Shaping a nanobody against an archaeal DUF371 protein

An arginine stands out on one strand of the target, an archaeal DUF371 domain-containing protein, in a site that also offers threonines, hydrophobic side chains and acidic groups. The binder is a nanobody. All structures and effects on binding described here come from computational prediction, not laboratory measurement.

Target sequence: MVHEVTITFHGHRNVRALHRSTIEVTRDEHLTTRGDCIVGVKADKACRDLNALIGDIIRDDGREVRFTILVRGMEWRFTAKGCRMLTLEDDRSIVIRKSRYVCPRTLAIMSNASAIDMPREMVKMLMDESTRGLMIIEC

Starting nanobody sequence: EVQLVESGGGVVQPGGSLRLSCVASRIGYKLYLLAWYRQTPGNQRDWLATIIFRAETNYADSVKGRFTVSRDNAKNTVYLQMNSLRPEDTALYYCRDELFEYWGQGTLVTVSS

The predicted pose of the binder on its target:
């Protein structure tokens, strides 16, 4: 049985998506250009919300986690892994990491992509605060 | 190149019900993030309800408990069920695909005694 969860978010004029090892969406409304892993702001969910929805499923070593990001007419997909050590405690952000590092903001590890891999056309759309995005998580 | 088509508007008495439909013109087009709005003359469009992906829904306080948004995936159609209608619900009702930012042309709902 595949579980799926969605997260809605908005673009921001300072989205850059240049980080080489992580990708992040956040409930925060503010973003500076130093936050180069953040691809979306004003997210409707953070790790704490995901814990209630998929926590028991994603806390499984080697669990495949599929991500789909939709922005206007563009689709971008990547995969990562669950981990038994995921705490999903953070109430502001969701971080997907290429590494195995786990902290309260970590949703998934061993990702095959990070912010820098997001298509540049999608990043340009997300530089507009009126742009909406949808992240679909399947595990 | 995709059009959203609303239908189901009409004239009803206070306390009545109507169900609006929103369908995309292209077969296979997915309505991942769809919202309903309404507009009265001289005012901005007011958000009413959103349906996200398969089943997650959110409502404006003004319509919560009276309006229900749902979808039929087999028909690729999103519905707005409006119950306990009031004269202040009289408006032009729109659906909008929030990801593509497409609007429908609207369907008129008139609630009159």

Residues are numbered sequentially along each chain, without an antibody numbering scheme. The binder's CDR1 loop sets Tyr32 against target Leu70, and Leu33 against target Thr8 and that arginine, Arg132. CDR2 covers target Glu4, Thr6 and Ile136 and reaches Lys45, while CDR3 meets target Arg72, Gly73, Arg132 and Gly133. Each variant is made from the best design so far, called the working design, and compared with it.

Carrying L33W, E56D and F100N, the binder forms a predicted interaction that is stronger than that of the starting design. Trp33 keeps the leucine's contacts with target Thr8 and Arg132, offering them a broad ring. The shorter Asp56 still hydrogen-bonds to target Thr6, but loses both the salt bridge to Lys45 and the unfavorable approach to Asp44. Asn100 stays against target Arg72 and adds a hydrogen bond to the Gly73 backbone. No one mutation can be credited, and all three are carried forward.

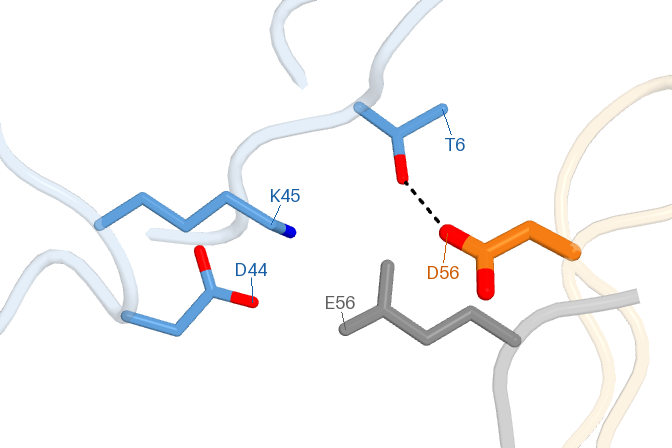
E56D beside target Thr6, Asp44 and Lys45, with the old side chain gray, the new one orange and target residues blue. Throughout, dashed lines are the polar contacts of just the one model drawn; the text follows the consensus of the predictions, so the two can differ.

With I52N, F53V, E98Q and N100Q, binding drops sharply in the model, and no reliable complex emerges. Binder Ile52 loses its hydrophobic character beside target Thr6 and Leu134, Phe53 shrinks, and Gln98 cannot keep the salt bridge that Glu98 makes to target Arg132. Any of these might contribute, as might the longer amide at binder position 100.

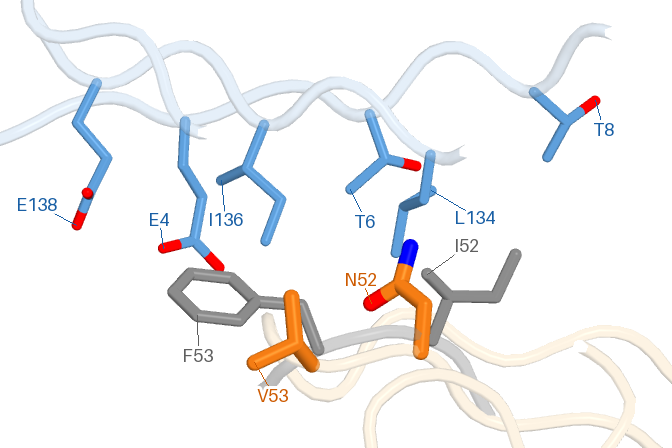
F53V and I52N laid onto the earlier design's pose, near target Glu4, Thr6, Leu134 and Ile136.

Carrying F53M, R54Y, L99Y and E101R, the modelled complex appears far less stable than that of the working design. The binder cannot be placed with confidence. Replacing its Arg54 removes salt bridges to target Glu4 and Glu138, and Tyr99 may be too bulky where leucine meets target Leu70, Arg132 and Gly133.

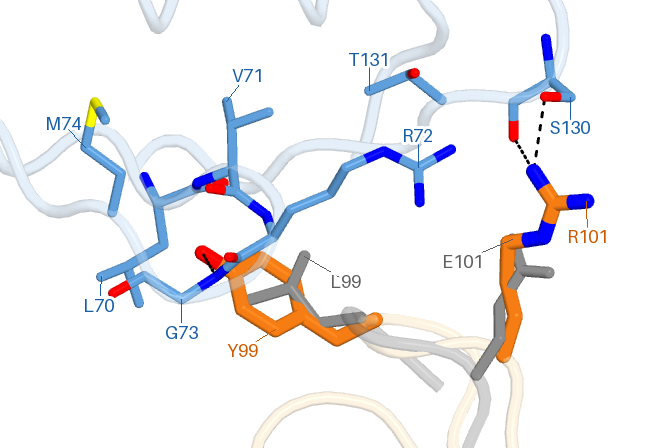
L99Y and E101R near target Leu70, Arg72, Gly73 and Ser130.

The Y32V, A55R and D56E variant, set against the working design, is predicted to be a roughly equivalent binder. Val32 still touches target Leu70 but falls short of Ile136, and binder position 55 makes no lasting contact with either side chain. Glu56 regains the salt bridge to target Lys45 along with the approach to Asp44, so attraction and repulsion may cancel. The working design is unchanged.

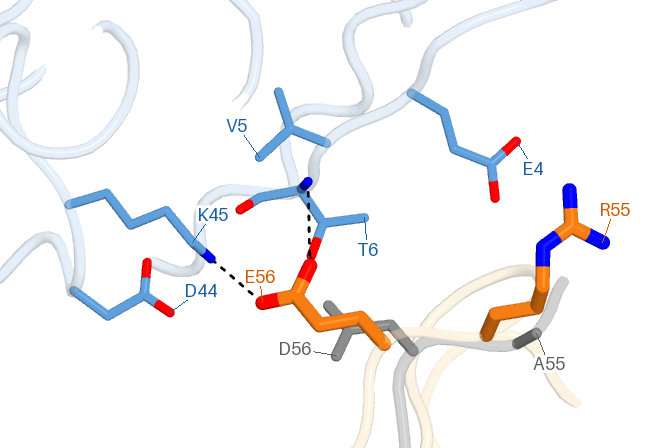
D56E and A55R near target Thr6, Asp44 and Lys45.

The F53G variant is expected to associate with the target more readily than the working design does. The phenylalanine rests against target Glu4, Thr6 and Ile136, whereas glycine only grazes the first two. Next door, binder Arg54 trades its salt bridge with target Glu4 for a backbone hydrogen bond to that residue and a hydrogen bond to the Val2 backbone. Binder Asn100 also loosens from target Arg72. Glycine probably lets CDR2 settle against the strand in a way the ring prevents. F53G joins the working design.

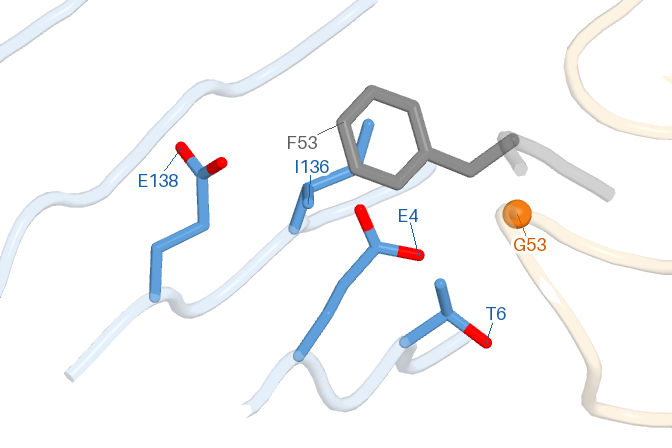
F53G beside target Glu4, Thr6 and Ile136.

Carrying I52N, R54V, R96Q and E98R, the binder forms a much weaker predicted interaction. Asn52 shifts from target Thr6 and Leu134 to Thr8, and Val54 loses hold of Val2 and Glu4. Gln96 removes a positive charge near target Arg132, but Arg98 puts another there in place of a salt bridge, which is likely to be costly.

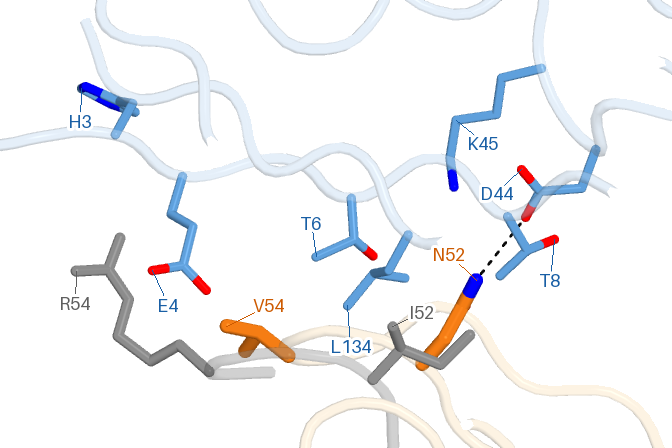
I52N and R54V near target Glu4, Thr6, Thr8 and Leu134.

With Y32V, I52T, G53Q and R54Q, predicted binding falls steeply, leaving no dependable pose. Y32V has already appeared in a variant without net loss, so suspicion falls on CDR2. There, threonine offers target Leu134 less hydrophobic surface, glutamine fills the space glycine frees, and the arginine beside target Glu4 is gone.

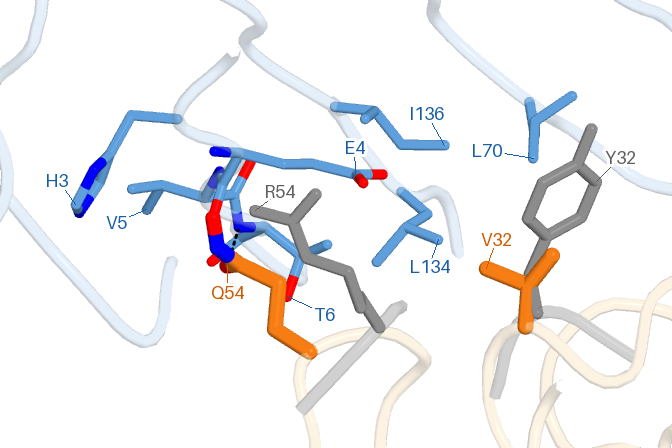
R54Q and Y32V near target Glu4, Thr6, Leu70 and Ile136.

Carrying Y32L, G53R, L99Y and N100D, the complex appears far less stable in the prediction, and its arrangement is uncertain. Besides swapping the ring that meets target Leu70 and Ile136, the variant puts a long side chain at binder position 53 and a charge near target Arg72 and Gly73. Tyr99 again accompanies a large loss, perhaps through crowding at target Gly133, but it is not tested alone.

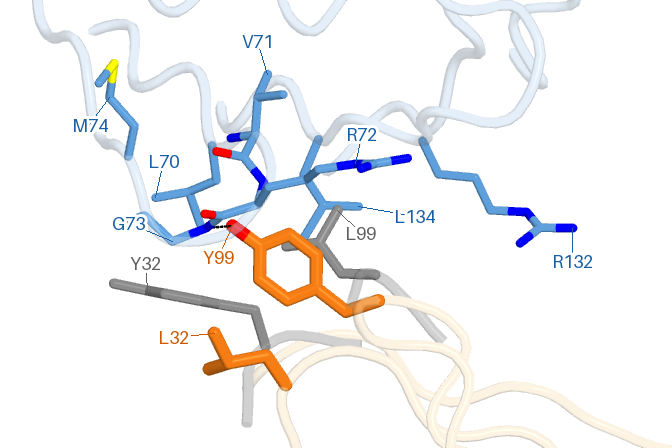
L99Y and Y32L near target Leu70, Arg72, Arg132 and Leu134.

The I52V, R54V, L99I and N100Q variant is predicted to be a much weaker binder than the working design. Ile99 adds contacts with target Arg72 and Leu134, and Gln100 hydrogen-bonds to the Arg72 backbone. However, Val52 leaves target Leu134 for Thr8, and Val54 scarcely reaches Glu4. The hydrogen bonds from binder Asp56 to target Thr6 and from the binder's Glu98 backbone to target Arg132 also vanish. These losses seem to outweigh the new contacts.

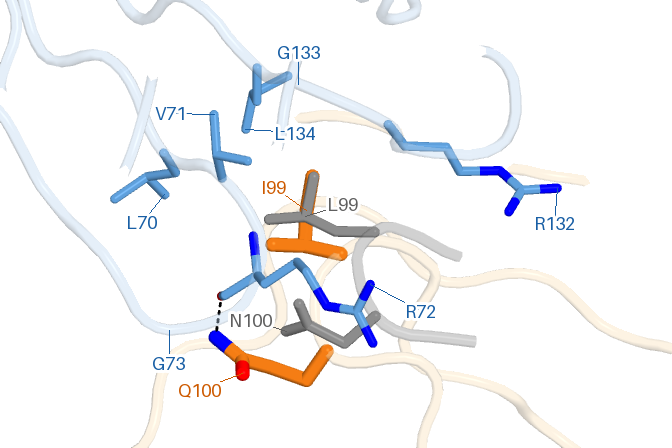
L99I and N100Q near target Arg72, Arg132, Gly133 and Leu134.

The I52Y variant is expected to associate far less readily than the working design. Tyrosine leaves target Leu134, lies along Thr6, Thr8 and Asp44, and hydrogen-bonds to Asp44 and Lys45. Binder Arg54 loses its bond to the target's Val2 backbone. The ring may displace the loop, but the contacts hardly explain so large a loss.

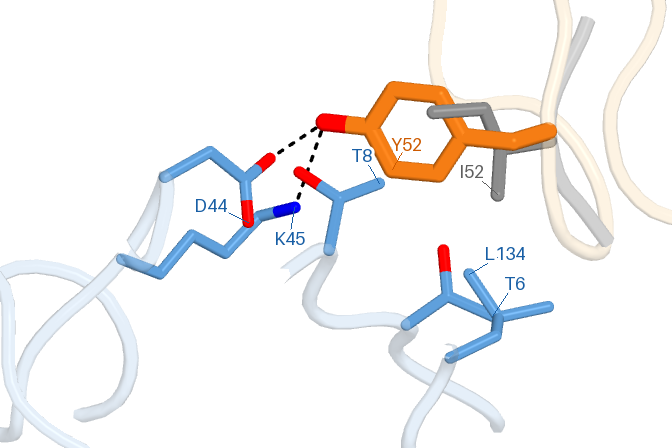
I52Y among target Thr6, Thr8, Asp44, Lys45 and Leu134.

Carrying Y32A, the binder forms a predicted interaction that about matches that of the working design. Alanine only brushes target Leu70 and Leu134, where tyrosine presses against Leu70 and Ile136. The ring therefore seems to contribute little here, although the working design retains it.

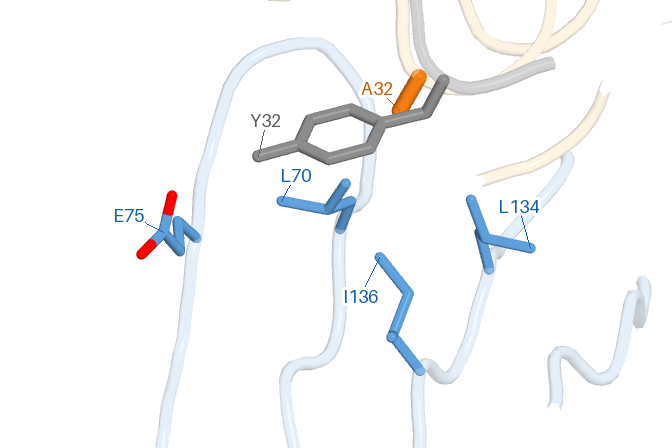
Y32A near target Leu70, Leu134 and Ile136.

With I52Y, A55V and E101A, binding holds about steady in the model. Tyr52 again lies along target Thr6 and Thr8 and hydrogen-bonds to Asp44, while binder Trp33 picks up the Leu134 contact that Ile52 gives up. Binder Arg54 and Asp56 lose their hydrogen bonds to the target's first strand. Val55 makes no lasting contact, and Ala101 forfeits the glutamate's salt bridge to target Arg132. The companion mutations apparently offset the tyrosine's cost, but the variant is not adopted.

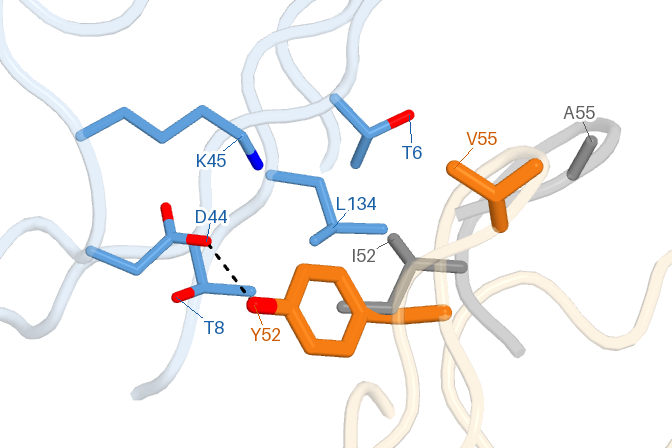
I52Y and A55V near target Thr6, Thr8, Asp44 and Leu134.

Carrying L34V, I52Y, T57K and E101A, the modelled complex appears more stable than that of the working design. The contacts change as in the previous variant: Tyr52 bonds to target Asp44, Trp33 gains target Leu134, and the same hydrogen bonds and salt bridge are lost. Neither Val34 nor Lys57 touches the target steadily, so contacts do not explain the gain. These residues might act by adjusting how the loops sit. All four mutations enter the working design.

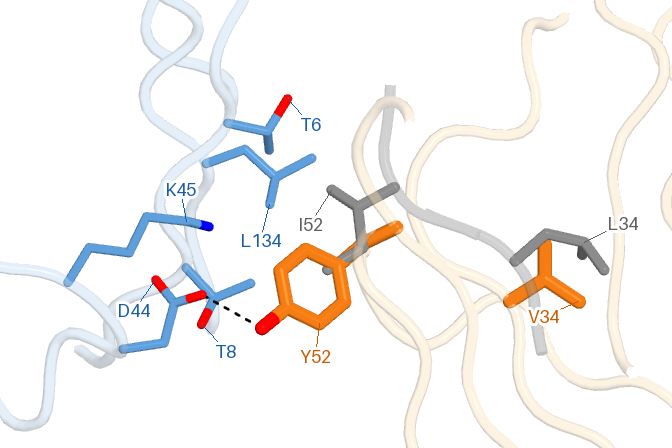
I52Y and L34V, with target Thr6, Thr8, Asp44 and Leu134.

The Y52R, E98R and L99N variant is predicted to be a far weaker binder, with no trustworthy placement on the target. It removes the ring lying over target Thr6 and Thr8, reverses the charge facing target Arg132, and makes the side chain against target Gly133 and Leu134 polar. Each is a plausible cause.

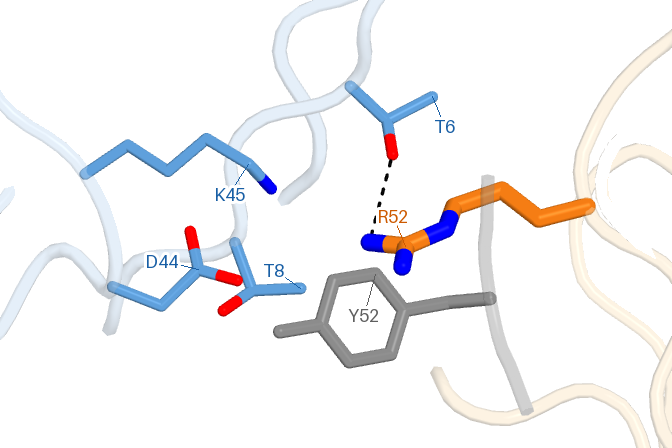
Y52R near target Thr6, Thr8, Asp44 and Lys45.

The Y52S variant is expected to associate much less readily, and the model finds no convincing pose. Serine keeps a hydroxyl but is probably too short to reach target Asp44 or cover Thr6 and Thr8. Tyrosine, harmful when introduced alone, now appears necessary in its new surroundings.

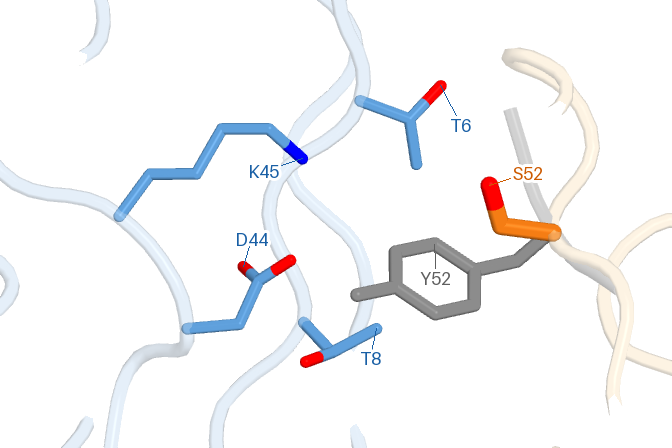
Y52S laid onto the earlier design's pose, near target Thr6, Thr8 and Asp44.

Carrying W33E, the binder forms a far weaker predicted interaction and has no well-defined bound position. Glutamate could in principle pair with target Arg132, but it lacks the flat surface that tryptophan spreads across Thr8, Arg132 and Leu134. This spot seems to need nonpolar coverage more than an opposite charge.

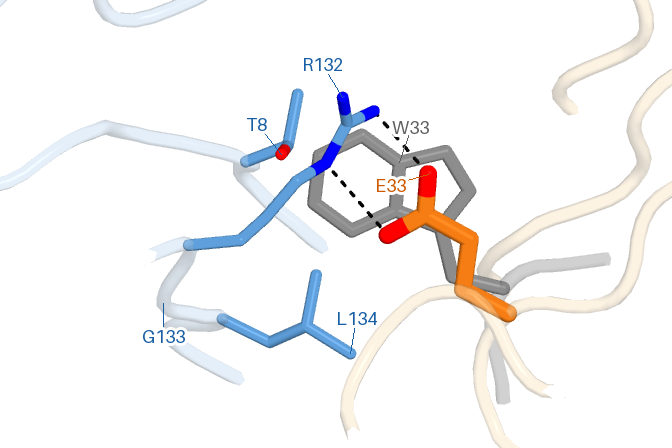
W33E near target Thr8, Arg132 and Leu134.

With Y32S, Y52W, R54Y and L99R, modelled binding drops heavily and the pose is unresolved. Ser32 gives up the ring against target Leu70, Leu134 and Ile136, Trp52 lacks the hydroxyl suited to target Asp44, and Tyr54 removes the charge beside target Glu4. Arg99 brings a charge to the patch at target Gly133 and Leu134. Their effects cannot be separated.

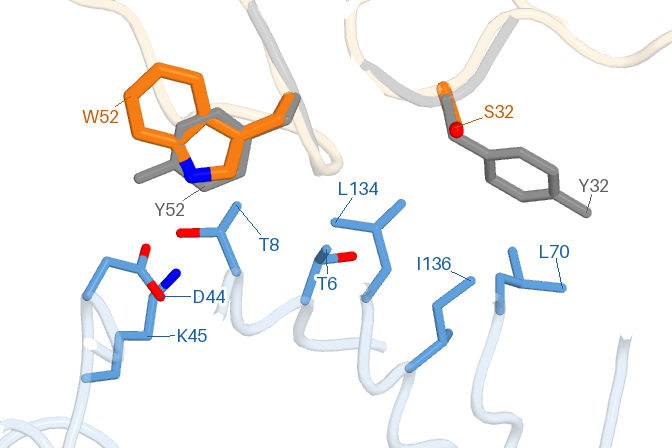
Y52W and Y32S laid onto the earlier design's pose, near target Thr6, Asp44, Leu70 and Ile136.

The best design overall carries L33W, L34V, I52Y, F53G, E56D, T57K, F100N and E101A. It is predicted to bind far better than the starting nanobody, with a confidently modelled interface.

Final sequence: EVQLVESGGGVVQPGGSLRLSCVASRIGYKLYWVAWYRQTPGNQRDWLATIYGRADKNYADSVKGRFTVSRDNAKNTVYLQMNSLRPEDTALYYCRDELNAYWGQGTLVTVSS

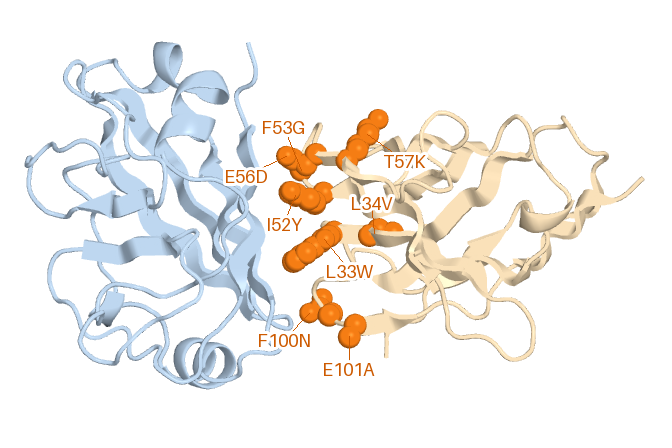
The whole final complex, with the target pale blue, the binder pale orange and side chains that differ from the start as orange spheres.

The predictions favor a binder that covers target Thr6, Thr8, Arg132 and Leu134 with aromatic side chains. The clearest evidence supports tryptophan at binder position 33, glycine at 53, and tyrosine at 52 reaching target Asp44. That tyrosine is favored only in context, here with Val34, Lys57 and Ala101. Less directly, the predictions support binder Arg54 beside target Glu4, Glu98 paired with target Arg132, and Leu99 against target Gly133 and Leu134, since every variant replacing one of them fares much worse, though always with other mutations present. At the edges of the final model, binder Asp56 pairs with target Lys45 despite nearby Asp44, and binder Asn100 bonds to the target's Gly73 backbone. Binder position 32 tolerates a small nonpolar residue where tested.

The predictions disfavor an acid at binder position 33 and a small polar residue at 52. They also caution against bulk at 53, a positive charge at 98, and a large or polar replacement at 99. Extra contacts alone are a poor guide on this target, where the fit of each loop as a whole seems to matter more.